# Side-chain changes in a minibinder against a cupin protein

The target was a cupin domain-containing protein from Aliarcobacter butzleri.

Target sequence: MSQYILWKNNVGKSTAIYKFEKNSKLSFLDEHNLFDEHIFVISGVFNDGNKKYKEGSFIINPKGTSHIPQSEEECTILVTNE

Starting minibinder: MRITILGLYHTYNPETRTLKIVIRARDLDTGKEEEDYEIFPASKANIELVLEVLDRVYRRVVEKLRQ

Here is the predicted structure of the unmutated complex.
């Protein structure tokens, strides 16, 4: 997984691009306790551990939710936590 | 001029299938705040386009802060 931080502040708001490599598996819990997470799937298929989202999908994960990102195929996502 | 970015985020409009990228910034020397945005077709999104849009939006915000 590659991370391109576009902006972040000292209270946990951020915007970044994430690239997941083919057949990479991230086995960690991603929790959104302070801010909502907005995800746009730029390319490929994003697996959040529960659902798969095709390119062009837009997802809002409310604060206080969690997921475990996984990637069976290469994907690129744009993520705002605000 | 000493600029700090207060916000940099995207939103998506499903009716138009467009992405919107927004930057809001403050000049710490004057206290002035400005924001700007750019909307583009989501089907054209890639890393290069997002970075180009960010660069254009940031430059417009800086120009507004100078006025």
């Amino acid at each position: 997984m590659s991370q391109y931080i576009l902006w972040k502040n000292n209270v946990g708001k951020s915007t970044a691009i994430y690239k997941f490599e083919k057949n990479s598996k991230l086995s960690f819990l991603d929790e959104h306790n302070l801010f909502d997470e907005h995800i746009f799937v730029i390319s490929g298929v994003f697996n959040d551990g529960n659902k798969k989202y095709k390119e062009g999908s837009f997802i809002i994960n409310p604060k206080g939710t969690s997921h475990i990102p996984q990637s069976e195929e290469e994907c690129t996502i744009l993520v705002t936590n605000e | 001029m000493r600029i700090t970015i207060l916000g940099l985020y995207h939103t998506y409009n499903p009716e138009t299938r467009t992405l919107k990228i927004v930057i809001r910034a403050r000049d710490l020397d004057t206290g002035k705040e400005e924001e700007d945005y750019e909307i583009f077709p989501a089907s054209k999104a890639n890393i290069e386009l997002v970075l180009e849009v960010l660069d254009r939006v940031y430059r417009r915000v800086v120009e507004k802060l100078r006025q």

The structures and binding effects described here are computed estimates, and only experiments could confirm them.

1. L8→I, in the binder's first strand, came out behind in the prediction, so the starting design remained the parent, the best design so far on which each variant was built. Leucine had packed against target L6, W7 and T15. Isoleucine kept the backbone hydrogen bond to T15 but no longer reached L6, perhaps because it branches closer to the backbone. Nearby, binder Y9 lost contact with target T80, while binder H10 picked up target F58.

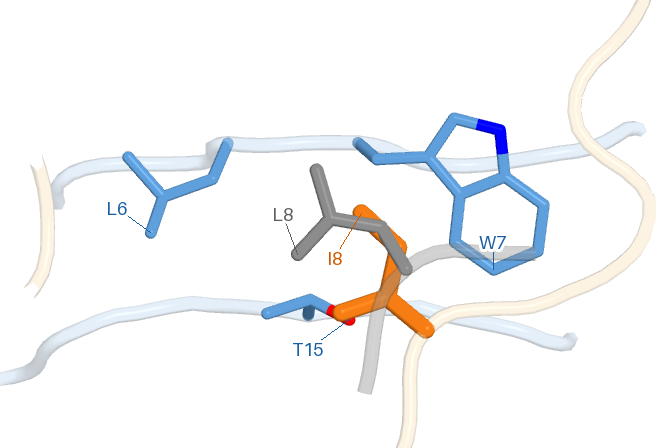
Binder L8→I beside target L6, W7 and T15, with the old side chain in gray, the new one in orange and target residues in blue. In every panel, a dashed line is a polar contact in that particular model; the text follows the consensus of the predictions, so the two can differ.

2. A42→M, in a binder loop, was far inferior by the score. The small alanine had rested against target F40, and with methionine the binder could not be placed reliably on the target. There may have been too little room beside that ring for a long side chain.

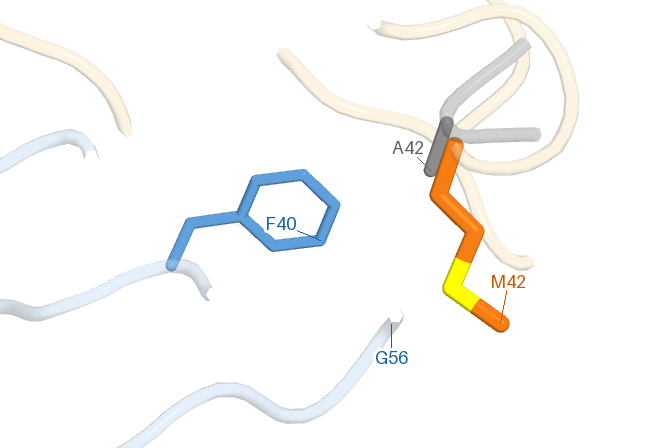
Binder A42→M with target F40 and G56.

3. With L19→M in the second strand, the binder came out behind its parent in the prediction. Methionine kept leucine's contact with target F40 and added target L78. Binder A45 also reached F40, but binder V50 lost target I17. The added contacts brought no net benefit, possibly because the flexible chain fitted less snugly than leucine.

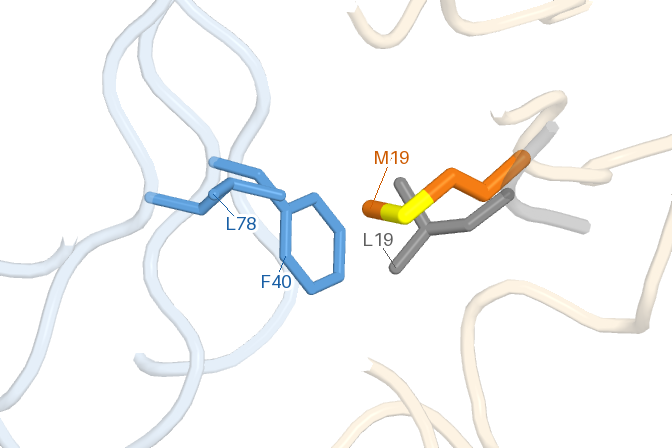
Binder L19→M beside target F40 and L78.

4. The binder change L8→Y fell far behind in the prediction. Leucine's packing against target L6, W7 and T15 gave way to a complex with no dependable arrangement. Together with the isoleucine result, this suggested a site sensitive to shape, with little tolerance for a large ring bearing a polar tip.

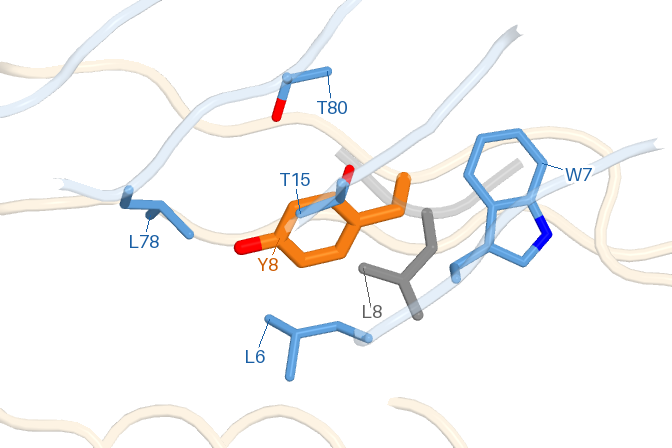
Binder L8→Y among target L6, W7, T15, L78 and T80.

5. Shortening a side chain in the binder's first strand, I5→V, left the score about level, and the parent was retained. Both residues packed on target W7 and made a backbone hydrogen bond to it. Isoleucine's extra carbon apparently contributed little.

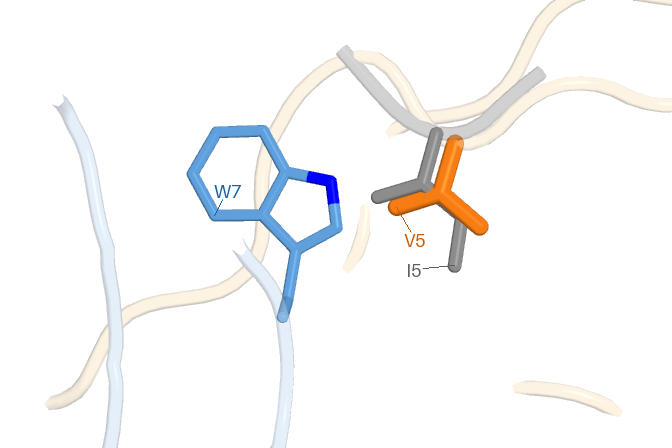
Binder I5→V next to target W7.

6. H10→L, also in the binder's first strand, proved far inferior by the score. Histidine had packed against target H38, L78, V79 and T80, hydrogen bonding to T80 through both backbone and side chain. The leucine variant had no convincing bound structure. Leucine offers neither a flat ring nor a side-chain hydrogen bond, and either loss could have mattered.

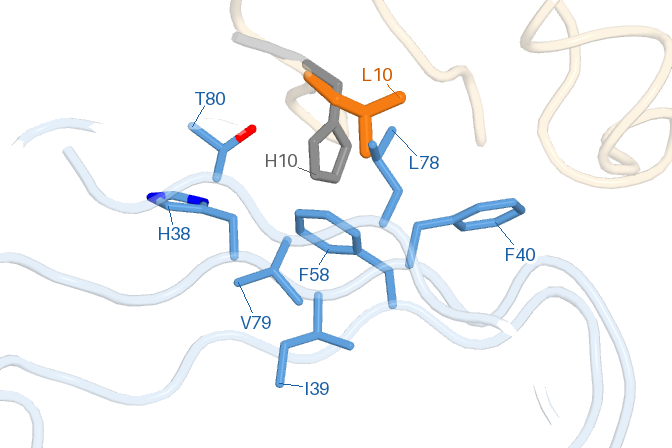
Binder H10→L with target residues including H38, L78, V79 and T80.

7. The prediction put binder I5→Y behind the parent. Tyrosine still lay against target W7, but the backbone hydrogen bond was gone. Since valine had preserved both that bond and the score, a compact, beta-branched residue may have been better at holding this stretch of strand against the target.

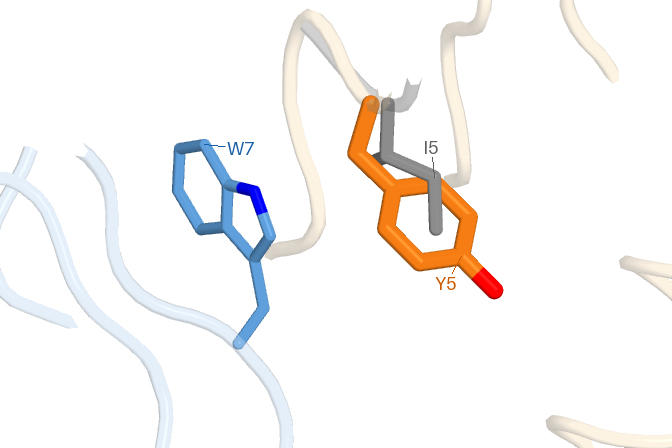
Binder I5→Y next to target W7.

8. Binder L19→F came out far behind in the prediction. Where leucine had touched target F40, phenylalanine left the binder without a trustworthy placement. Aromatic rings can pack well together, but they need space and a suitable angle, which this position probably did not provide.

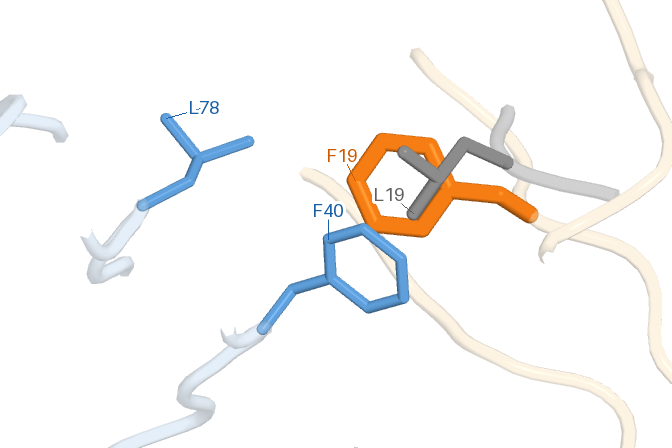
Binder L19→F beside target F40 and L78.

9. By the score, binder H10→M was inferior to the parent. Methionine kept the backbone hydrogen bond to target T80 and the contact with L78, but traded packing on H38, V79 and T80 for F40 and F58. The side-chain hydrogen bond to T80 also disappeared. New hydrophobic contacts seemed a poor substitute for histidine's more specific fit.

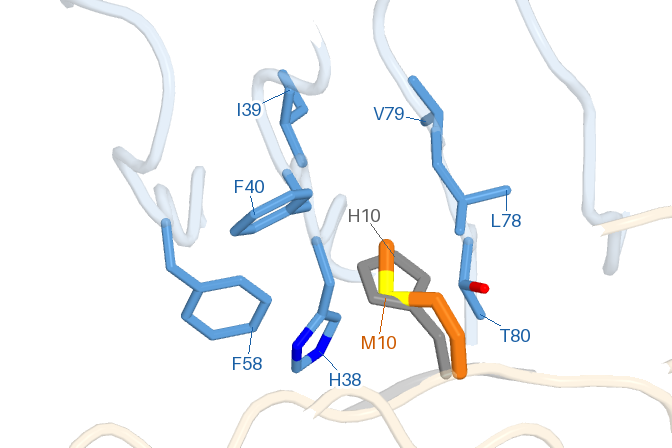
Binder H10→M with target residues including H38, F40, F58, L78 and T80.

10. An acidic residue at the same binder position, H10→E, landed far behind in the prediction. No reliable complex emerged to compare with histidine's contacts around target T80. Glutamate can accept hydrogen bonds, but burying its charge near target L78 and V79 would probably be costly.

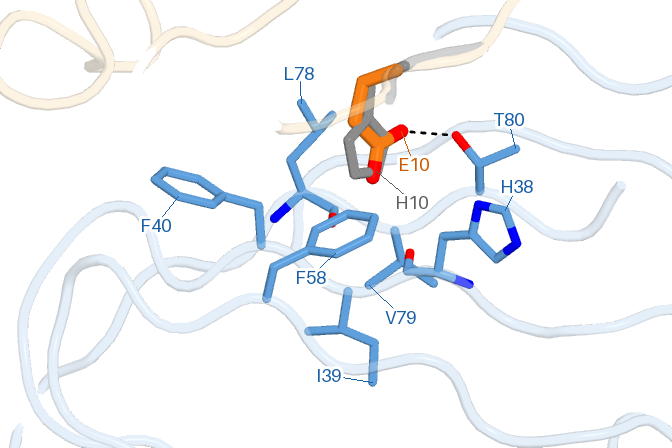
Binder H10→E with target residues including H38, L78, V79 and T80.

11. I47→M, in the binder's first helix, roughly tied with the parent by the score and was not carried forward. Methionine stayed on target I17 and exchanged target T76 for Y4, while binder V50 lost its contact with I17. The gains and losses may simply have balanced.

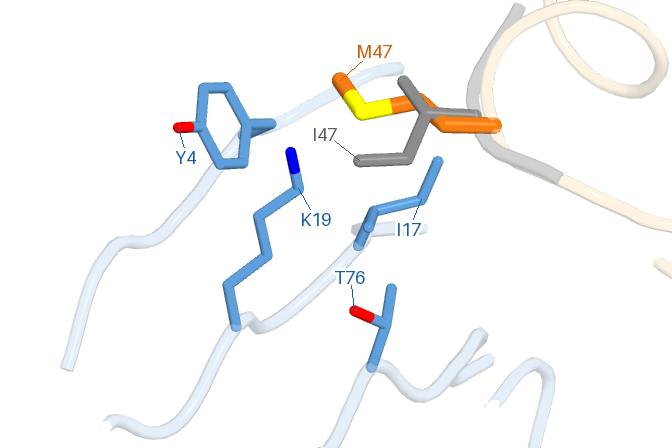
Binder I47→M among target Y4, I17, K19 and T76.

12. Introducing a charge into the binder's first strand with L6→K made little difference to the prediction, so leucine stayed. Both side chains only grazed target W7. Such a marginal position could presumably accept very different chemistry without disturbing the interface.

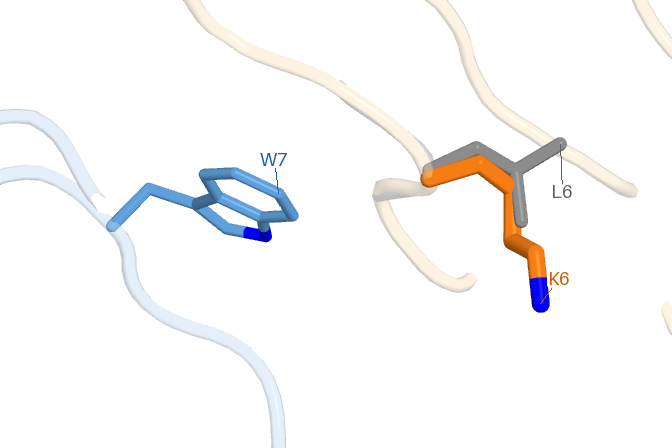
Binder L6→K near target W7.

13. L51→F, in the binder's first helix, came out ahead in the prediction, and this variant became the parent. Leucine had scarcely reached target L6, whereas phenylalanine packed against both L6 and Y4 of the target. The larger ring appeared to fill an underused space, bringing hydrophobic surface up against an aliphatic side chain and another ring.

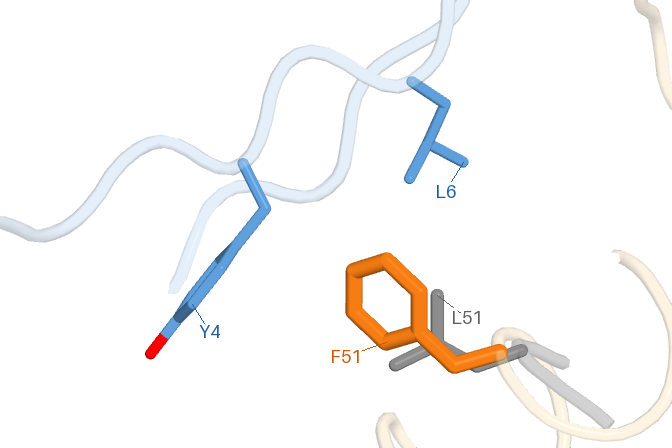
Binder L51→F beside target Y4 and L6.

14. The binder loop change N46→F was inferior to the new parent by the score. Like asparagine, phenylalanine only brushed target I42, and neighboring binder I47 lost its contact with target T76. The ring found no real packing partner and may have unsettled the start of the helix.

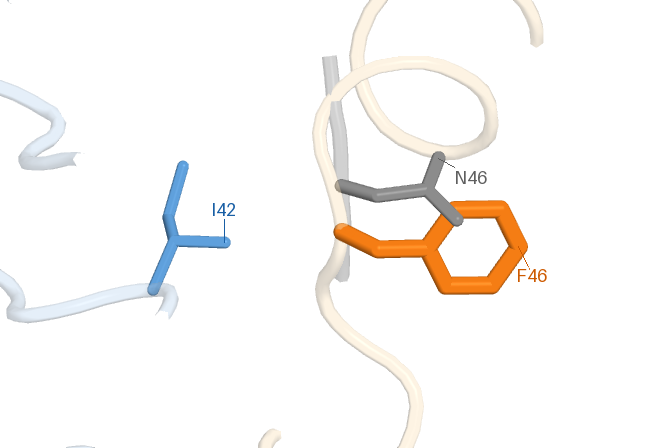
Binder N46→F near target I42.

15. At the same binder position, N46→S was superior by the score and joined F51 in the parent. Serine remained at the fringe of target I42, as asparagine had been, so the contacts did not explain the gain. One possibility is that serine, which often caps the beginning of a helix, suited the local backbone.

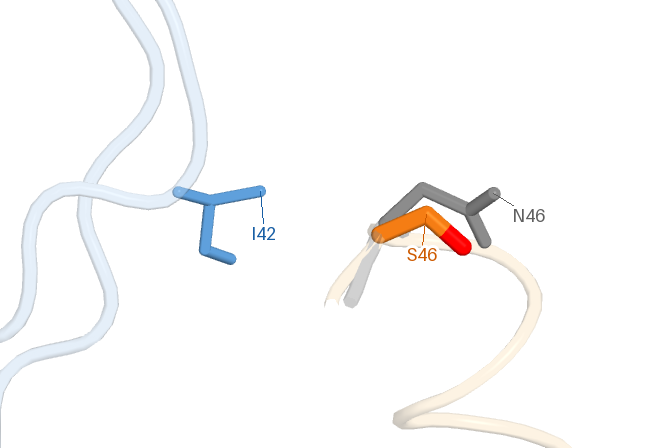
Binder N46→S near target I42.

16. Binder L6→Y finished about even with the parent in the prediction and was not kept. Tyrosine, like leucine, made only glancing contact with target W7, although binder A45 gained a contact with target I42. As with lysine, the side chain here seemed to matter little.

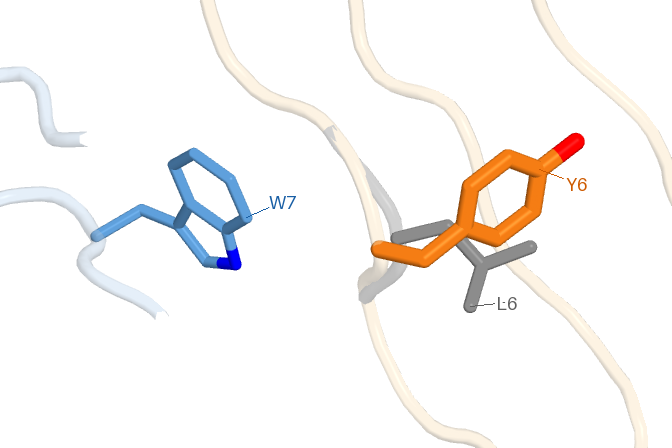
Binder L6→Y near target W7.

17. With L54→A in its first helix, the binder came out ahead in the prediction, and the change was carried forward. Leucine had packed against target L6, which alanine hardly reached. Elsewhere, however, binder V50 now met target L6, binder I47 met target Y4, and binder A45 met target I42. Removing bulk may have let the helix and adjoining loop settle more closely onto the target.

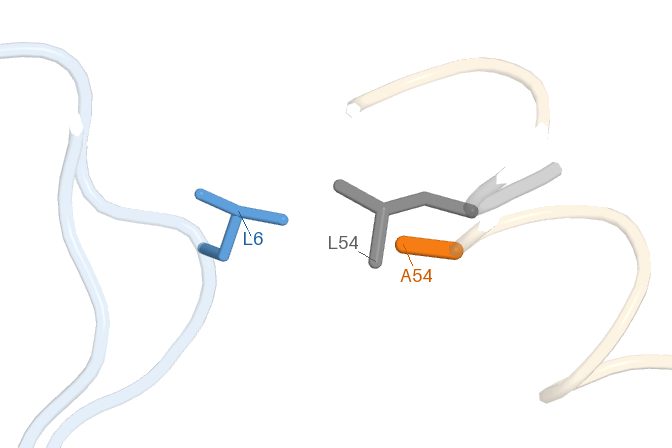
Binder L54→A beside target L6.

18. Binder H10→M, repeated on the updated parent, was far inferior by the score and was dropped. Histidine had still packed on target H38, L78, V79 and T80 and hydrogen bonded to T80, but this time methionine yielded no credible placement. The changes accumulated in the helix and loop had evidently not made histidine dispensable.

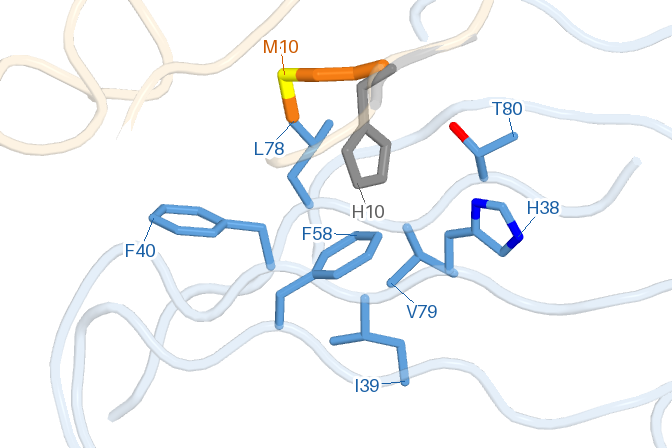
Binder H10→M, laid onto the parent's pose, with target residues including H38, L78, V79 and T80.

The best design overall was variant 17, which carried N46→S, L51→F and L54→A. It came out far ahead of the starting design in the prediction, and its interface was modelled with confidence.

Final minibinder: MRITILGLYHTYNPETRTLKIVIRARDLDTGKEEEDYEIFPASKASIELVFEVADRVYRRVVEKLRQ

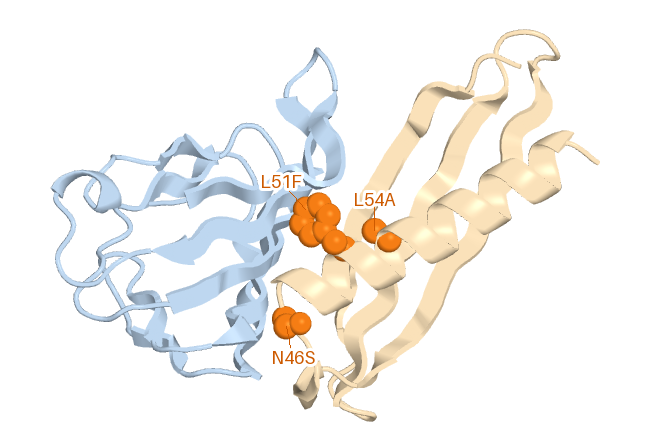
The whole final complex, with the target in pale blue, the binder in pale orange and the side chains that differ from the start as orange spheres.

Against this target, the predictions favored a binder strand secured by backbone hydrogen bonds, from binder I5, L8 and H10 to target W7, T15 and T80 respectively. Position 5 did best with a beta-branched isoleucine or valine, and position 8 with leucine. At position 10, histidine combined ring packing with a side-chain hydrogen bond and outperformed every replacement tried. Binder Y9 lay on target T80 and E82, and binder Y12 on target F40 and F58, though neither was varied. Also around target F40, the preferred residues were leucine at binder position 19 and a small alanine at 42.

Along the helix, the predictions favored well-distributed hydrophobic bulk. In the final design, binder F51 packed against target Y4, I5, L6 and I17, supported by binder V50 and I47, where methionine had done about as well. Small residues suited the binder positions on either side, serine at 46 and alanine at 54, while binder position 6 tolerated both a charge and a ring. The changes to avoid, by these predictions, were replacing the binder's H10, putting aromatic rings at its positions 5, 8, 19 or 46, and using isoleucine at 8 or methionine at 19 or 42.